Refining a nanobody against a CopC domain-containing protein

The starting design is a 118-residue nanobody that rests its CDR3 and the adjoining framework face against a mostly loop-built surface of a CopC domain-containing protein from Commensalibacter. All structures and binding effects here are computed, and only experiments could confirm them.

Target: MSKKQNKLIFMACCTVLLLSTGTANAIGLKFSNPQPHQKIKAGNQEIHLIYDHEFDPFRSRLLLINQSGQPDLIPATTALNHREVKTSYPLKAGQYILQWHVWNWKGEESTGEIPFEAVNP

Starting design: ELQLVESGGGLVQAGGSLTVSCAASGRPIIDYLMGWSRQAPGKERELVAVIVRGTGTVYADTVKGRFTISRDNAKNTLYLQMNSLKPEDTAMYYCAAQIDEHTYSSYWGQGTQVTVSG

Computed backbone of the complex, before any changes:
């Protein structure tokens, strides 16, 4: 019950609402580049996500969803601490949702979305 | 092109030991992140052990001190030595490999069944 109220607070911070009973074991995002609702320059840009817990490095997905709703699966490097995902991506100008999926070692999924915009300099 | 084939599973008594193997072909495994996962009936697949390039190993809390992951680069084979086995260790055991540059490029084997009876 208290987590529903916390979820409403987190909607302004880009955290995707998780509706399952597994929310006590959910992996959360500590840092993102781009940040939610950030305007960044088009061109080659670093995407960098840092999580608050180790995730299963064999089970992760990073999707970039463009304005038309088309997802693009992004290859990304998992850091040796298994808490970070990083990649360089050639961004065209436009509006995007960066959608991430990670699993803890017990096989429980966590997801989130980061809306952002790439603009011509 | 990287292919992984697990073997060595079987039936073992509680308290016993068993080694499962993962033979790799198509590519040398020396540069890969590798690991073992397991899935019991009706449960989620869980990560059991990871070995990084070099000597780094990490284990799930439920197997620390009982299980040992290792690899033999000359044989292109990953191992999981399981000691002090418990009925809770009963599962299909899967080998996994990932090229560190791609989060969607994990390779999985078909699995080998380990059954621990009391």
């Amino acid at each position: 019950m208290s987590k529903k109220q916390n979820k409403l607070i987190f909607m302004a911070c880009c955290t995707v609402l998780l509706l399952s009973t597994g929310t006590a074991n959910a992996i959360g995002l500590k840092f993102s580049n781009p940040q939610p609702h950030q305007k960044i320059k088009a061109g080659n840009q670093e995407i960098h996500l840092i999580y608050d817990h180790e995730f299963d490095p064999f089970r992760s997905r990073l999707l970039l969803i463009n304005q038309s709703g088309q997802p693009d699966l992004i290859p990304a490097t998992t850091a040796l601490n298994h808490r970070e995902v990083k990649t360089s991506y050639p961004l065209k100008a436009g509006q995007y949702i960066l959608q991430w999926h990670v699993w803890n070692w017990k096989g429980e999924e966590s997801t989130g979305e980061i809306p952002f915009e790439a603009v011509n300099p | 092109e990287l292919q992984l084939v697990e073997s060595g599973g079987g039936l073992v008594q509680a308290g016993g030991s068993l080694t499962v193997s993962c033979a790799a072909s198509g590519r040398p495994i020396i540069d890969y992140l590798m690991g073992w996962s397991r899935q019991a009936p009706g449960k989620e697949r869980e990560l059991v052990a990871v070995i990084v390039r070099g000597t780094g190993t990490v284990y799930a809390d439920t197997v620390k001190g009982r299980f040992t992951i290792s690899r033999d680069n000359a044989k292109n084979t990953l191992y999981l030595q399981m000691n002090s086995l418990k009925p809770e260790d009963t599962a299909m055991y899967y080998c996994a490999a990932q090229i560190d540059e791609h989060t969607y490029s994990s390779y999985w084997g078909q699995g080998t069944q380990v059954t621990v009876s009391g």

Residues are numbered sequentially along each chain, not by an antibody scheme. Target F58 sits at the centre, surrounded by binder L33, L47, A96, Q98, S106 and W108. Target W105 lies against binder L47, V50, V58 and A60. Along CDR3, binder T103 makes a backbone hydrogen bond with target A76, while binder H102 and Y104 cover the target's stretch from L73 to P75. Each variant applies its edits to the best design so far.

The first variant makes H102K and Y104G in CDR3, and is about as likely to bind as the start, by the model. The histidine's packing on target P75 and the tyrosine's on target L73, I74 and P75 dwindle to glancing contacts, which suggests that these rings contribute little overall. The starting design is kept.

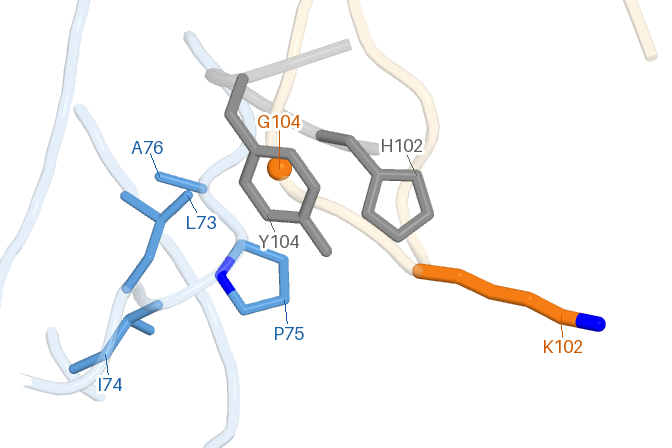
H102K and Y104G beside target L73 to A76, with old side chains in gray, new ones in orange and target residues in blue. These views use one predicted model apiece and draw its polar contacts as dashes; only those that persist from model to model count as bonds in the text.

With G35S, A96L, T103W and Y104V, the design is far less likely to bind, by the model. Binder G35 and A96 originally lie by target F58, and binder T103 against target A76. Enlarging all three may crowd the interface, but the variant has no reliable placement in which to check this.

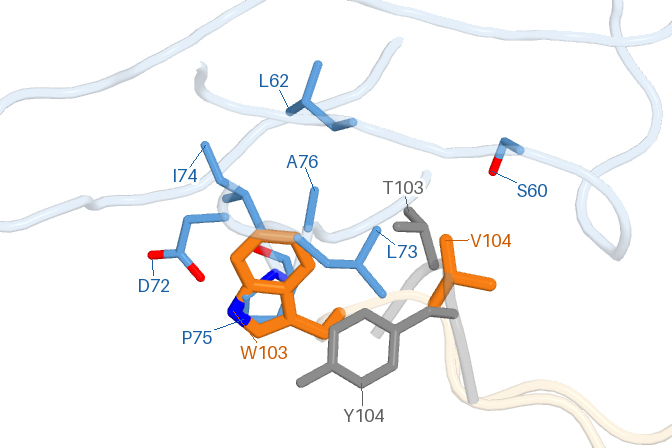
T103W and Y104V laid onto the earlier design's pose, near target S60, L73, P75 and A76.

Combining Y59I, Q98W, E101L and Y104V makes the modelled interaction much weaker. Binder Q98 had donated a hydrogen bond to the backbone of target P57, and a bulky tryptophan may fit poorly there. The model settles on no clear complex, so the cause stays open.

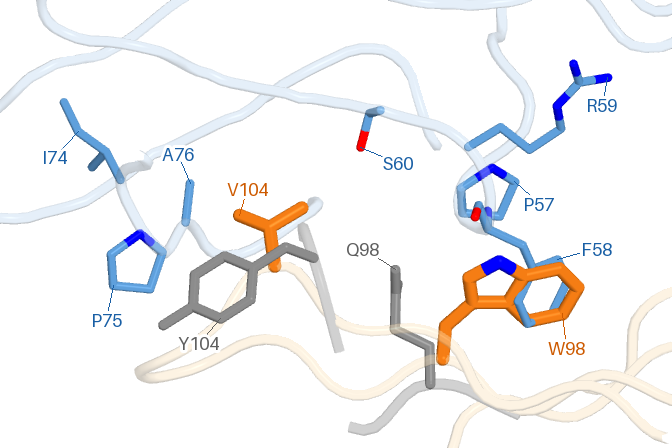
Q98W and Y104V overlaid on the earlier pose, with target P57 to S60 and I74 to A76.

The variant carrying V58I, A96S, Y104H and S106D underperforms badly in silico. Binder A96 and S106 had both touched target F58, and added polarity or charge beside that ring could be costly. Its own contacts cannot be predicted with confidence.

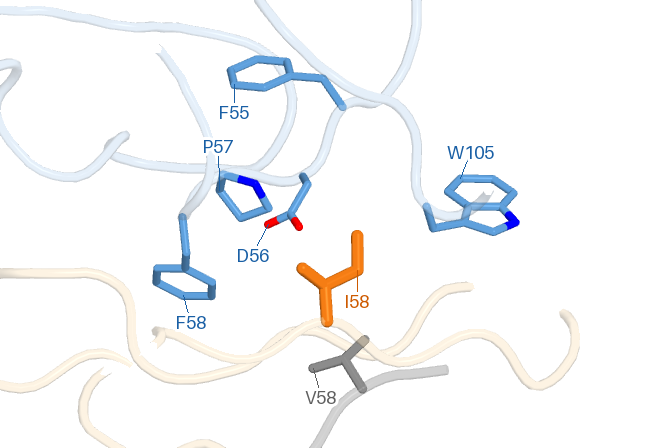
V58I in the binder, with target F55 to F58 and W105.

Next come V50T in CDR2 and E101S, H102K and T103L in CDR3, and the modelled interaction gets stronger. Binder L103 keeps the backbone bond to target A76 and now reaches target F55, P57 and V85, a nonpolar patch well suited to leucine. Binder S101 gains a backbone bond with target T78. Binder T50, similar in shape to valine but bearing a hydroxyl, stays on target W105, meets target F58 and hydrogen bonds to target H82. Any of these may contribute, and all four edits are carried forward.

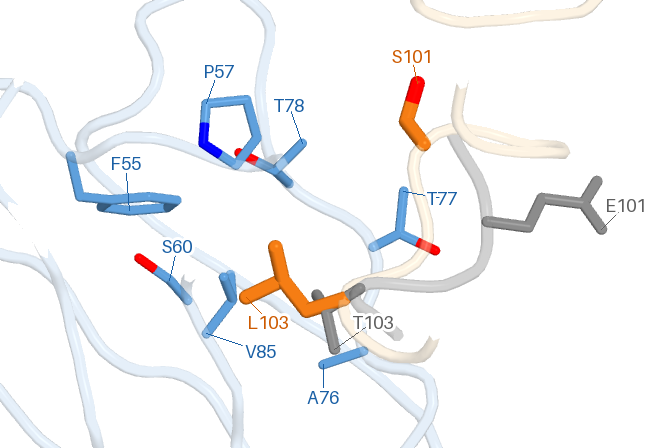
T103L and E101S among target F55, P57, A76, T78 and V85.

L33N with L103K is expected to give a much weaker binder. Both leucines had rested on target P57, with binder L33 also on target F58 and binder L103 on target F55 and V85. No dependable pose emerges, but an amide and a charged amine are plausibly poor partners for these nonpolar surfaces.

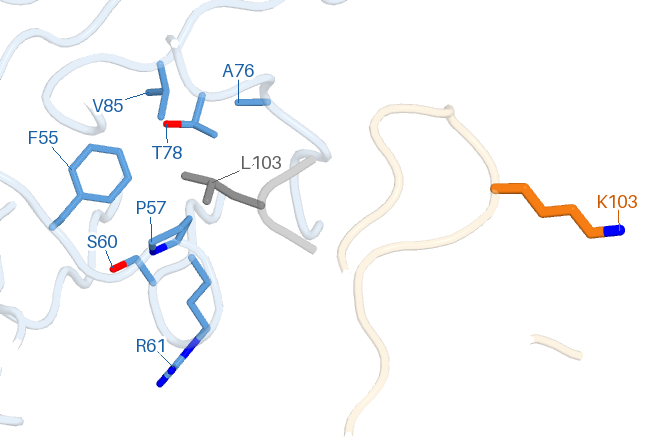
L103K placed on the earlier pose, near target F55, P57, R61 and V85.

After T55F, Q98Y, L103V and S106T, binding is much less likely, by the model. The edits disturb binder Q98 and S106, which had hydrogen bonded to the backbone of target P57 and F58 respectively, and shorten the side chain that reached target V85. Without a trustworthy structure, these effects cannot be separated.

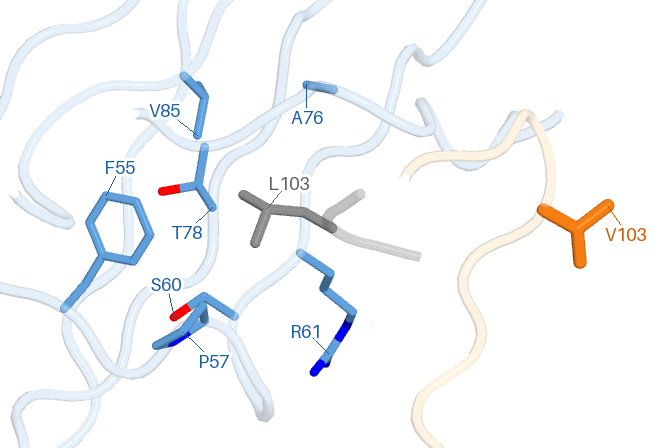
L103V superimposed on the earlier pose, with target F55, P57, A76 and V85.

A variant with M34I, T50H, S101H and K102V underperforms in silico. Binder H50 still contacts target F58 and W105 but lacks threonine's hydrogen bond to target H82. The other edited positions keep their contacts, while binder V58 leaves target H82 and binder L103 leaves target F55. These scattered losses may add up.

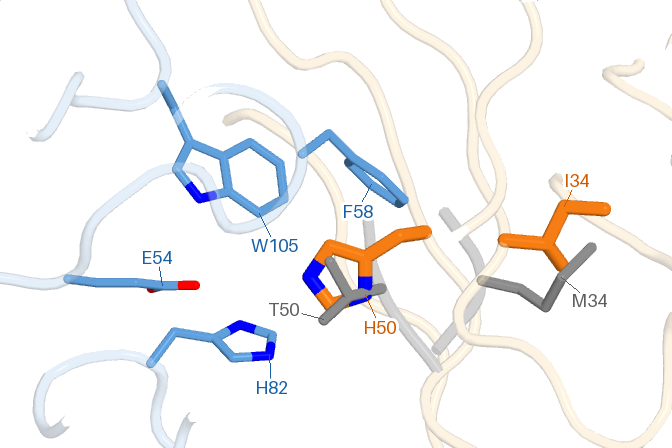
T50H and M34I with target E54, F58, H82 and W105.

Introducing G35D, A96V and Y104V greatly weakens the modelled interaction. Binder Y104 had been lying on target P75, and the other two positions beside target F58. A carboxylate and a branched side chain may be hard to fit next to that ring, though the variant's binding geometry is uncertain.

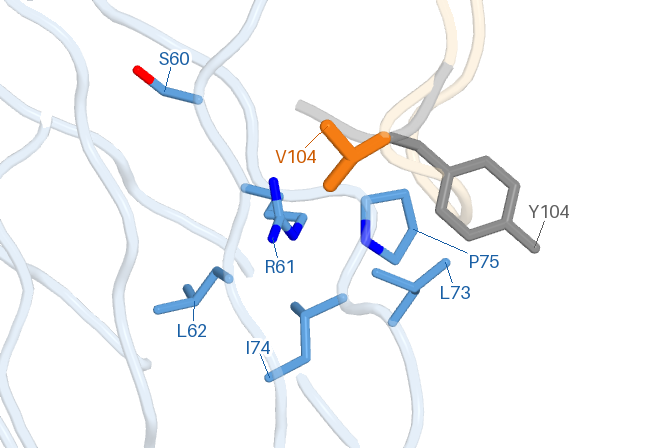
Y104V set onto the earlier pose, near target S60, L73, I74 and P75.

L33F, Y59L, A96Y and A97G together yield what is expected to be a far weaker binder. Binder L33 and A96 already touch target F58, so two new aromatic rings could overfill the space around it. The model offers no convincing arrangement to confirm that.

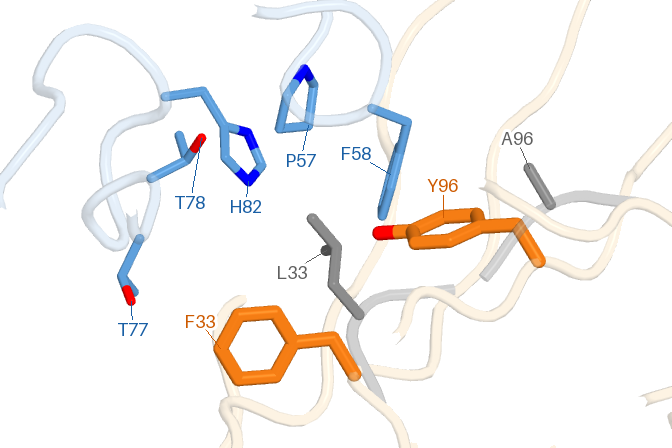
L33F and A96Y with target P57, F58 and H82.

The pair V58K in CDR2 and Q98M in CDR3 outperforms the best design so far in silico. Binder V58 had touched target H82 and W105. Lysine's long hydrocarbon stem can keep the tryptophan contact while its charged tip forms a salt bridge with target E54. Binder M98 trades glutamine's hydrogen bond for packing across target P57 and F58, a natural setting for a flexible, nonpolar chain. Elsewhere, binder L103 shifts from target P57 toward target A76, T77 and T78, and binder T50 loses its bond to target H82, which therefore seems dispensable. Both edits are kept.

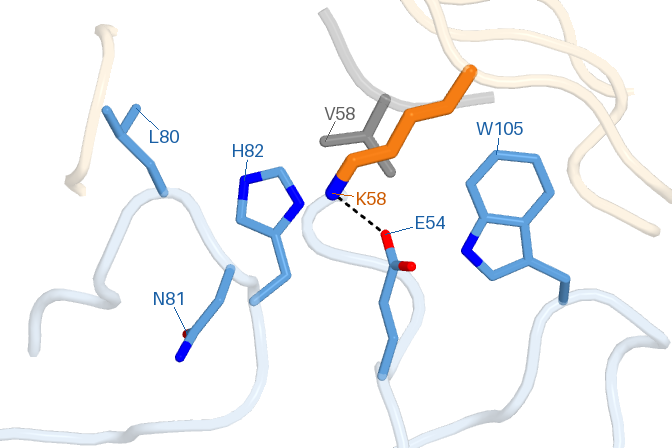
V58K in the binder, beside target E54, L80, H82 and W105.

With T50H, K102P and L103V, the design is less likely to bind, by the model. Binder H50 adds contacts with target F58 and H82, but binder V103 only grazes target T77, giving up leucine's packing and the backbone bond to target A76. Binder S101 also swaps its bond with target T78 for one with target T77. A loosened CDR3 probably outweighs the gains.

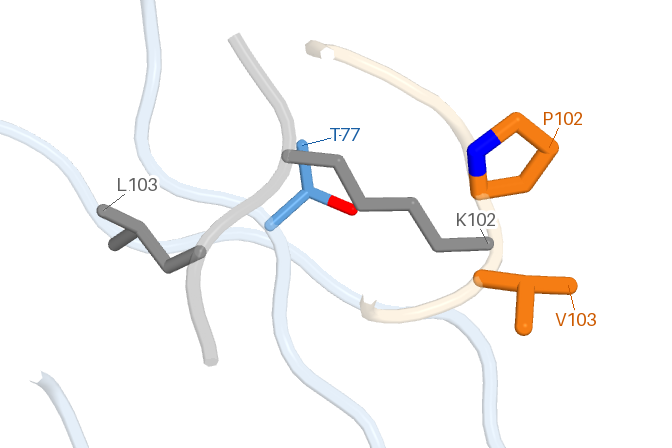
L103V and K102P near target T77, with the old binder laid onto the new pose.

The edits T50V, L103V and Y104V make the modelled interaction weaker. Binder V50 stays on target W105. Binder V103 holds the backbone bond to target A76 and touches target S60, but no longer reaches target T78 or V85, and binder V104 retains only target P75. The backbone bond alone appears not to replace the lost packing.

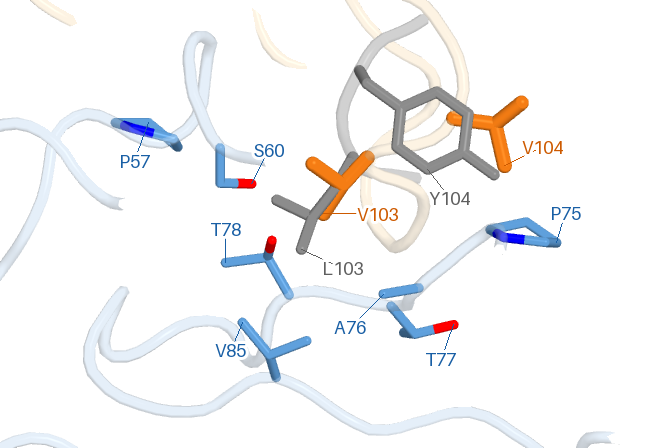
L103V and Y104V with target S60, P75, A76, T78 and V85.

A weaker binder is expected from L33F, M98H, L103W and S106V. Binder W103 spreads over target F55, S60, R61, T78 and V85, yet loses the backbone bond to target A76. Binder H98 lets go of target P57, and binder V106 has no hydroxyl to bond with the backbone of target F58. Binder F33 does add target H82, but extra bulk seemingly fails to repay these losses.

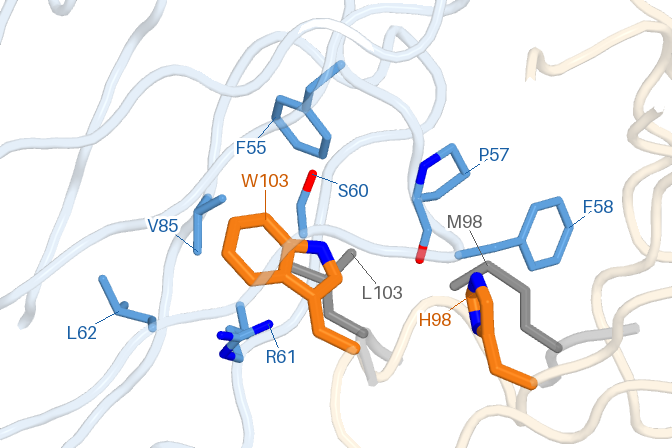
L103W and M98H among target F55, P57, F58, R61 and V85.

D100G paired with L103Y underperforms in silico. Binder position 100 has no lasting target contact before or after. Binder Y103 leaves leucine's site and merely brushes target P75, and the bond from binder S101 to target T78 disappears. Tyrosine may fit poorly, or glycine may loosen the loop.

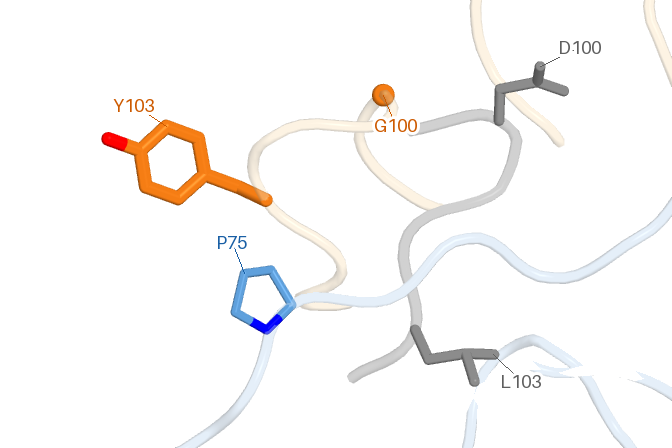
L103Y and D100G near target P75, with the old binder overlaid on the new pose.

The variant with P28T, D100P and Y104G is more likely to bind, by the model. Unlike the aspartate, binder P100 engages the target, taking over from binder S101 the backbone bond with target T78. Proline has no amide hydrogen, so it must accept this bond through its carbonyl. Binder G104 gives up tyrosine's contacts with target L73 to P75 and bonds to the backbone of target S60. Proline's stiffness and glycine's freedom may together help CDR3 settle. Binder K58 also gains a bond to the backbone of target L80, while binder position 28 stays out of steady contact. All three edits join the best design so far.

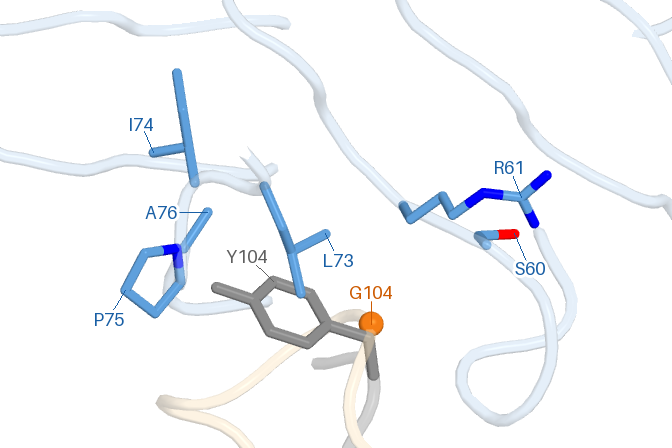
Y104G with target S60, R61 and L73 to A76.

Under Y59R, L103N and S105T, the modelled interaction gets far weaker. Binder positions 59 and 105 remain marginal contacts. Binder N103 hydrogen bonds to target T87 instead of filling leucine's site, and the CDR3 backbone bonds to target S60, A76 and T78 all vanish. This suggests that the leucine helps hold the whole loop in place.

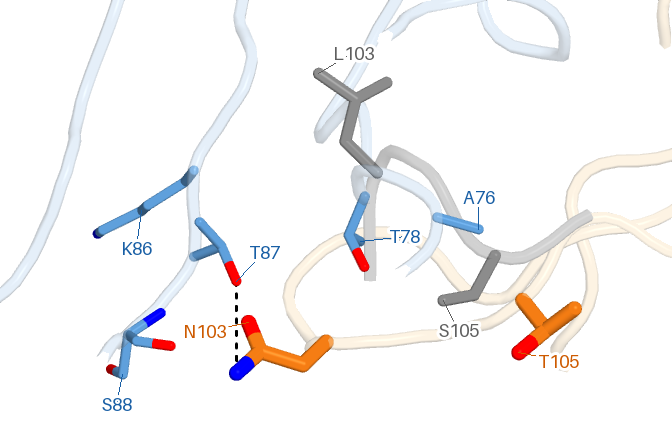
L103N and S105T near target A76, T78 and T87, with the old binder placed on the new pose.

The combination M34V, A96Y, A97I and S101Y underperforms severely in silico. The first three positions had bordered target F58, and binder S101 had skimmed target P75 to T77. Crowding by binder Y96 is one possible cause, but the predicted complex is too uncertain to tell.

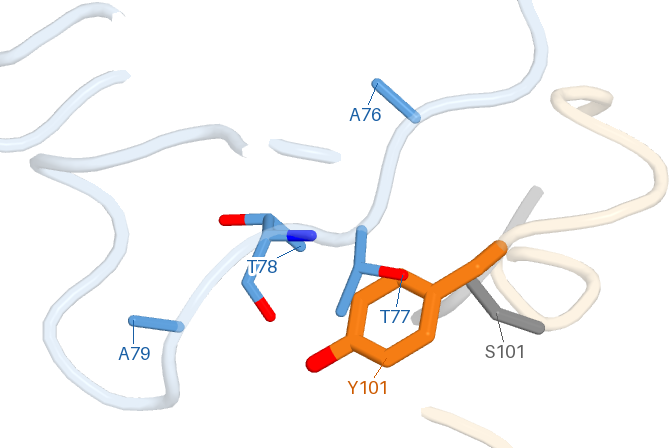
S101Y laid onto the earlier pose, alongside target A76 to A79.

The best design overall carries P28T, V50T, V58K, Q98M, D100P, E101S, H102K, T103L and Y104G. It is expected to be a much stronger binder than the start, and its interface is predicted with confidence.

Final design: ELQLVESGGGLVQAGGSLTVSCAASGRTIIDYLMGWSRQAPGKERELVATIVRGTGTKYADTVKGRFTISRDNAKNTLYLQMNSLKPEDTAMYYCAAMIPSKLGSSYWGQGTQVTVSG

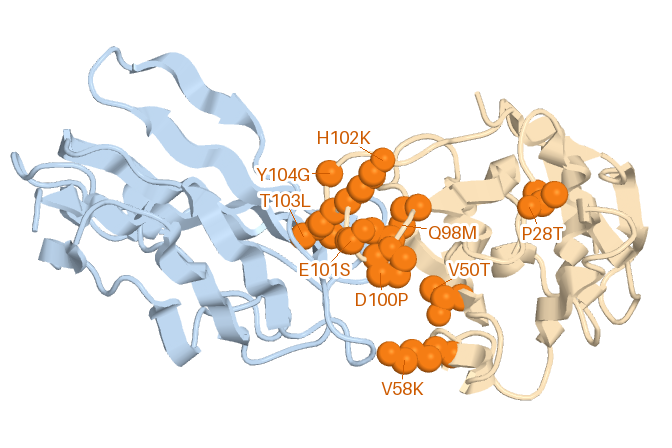
The whole final complex, with the target in pale blue, the binder in pale orange and side chains that differ from the start as orange spheres.

The predictions favor a binder that fits closely around target F58 and W105. Binder L33, L47, A96, M98, S106 and W108 enclose the first, and binder L47, T50, K58 and A60 cover the second. The preferred side chains are a small one at binder position 96, a flexible nonpolar one at 98, a small hydrogen bond donor at 106, a compact one at 50, and at 58 a long, positive one that reaches target E54.

In CDR3, the predictions favor leucine at binder position 103, packed against target P57 and V85, with backbone bonds from binder P100, L103 and G104 to target T78, A76 and S60 respectively. An aromatic ring at binder position 104 appears unnecessary.

Because edits always come in groups, the things to avoid are patterns rather than isolated effects. The predictions disfavor variants that replace binder L103 with something shorter, aromatic or polar, enlarge binder G35 or A96, replace binder S106, or put histidine at binder position 50 or valine at 104.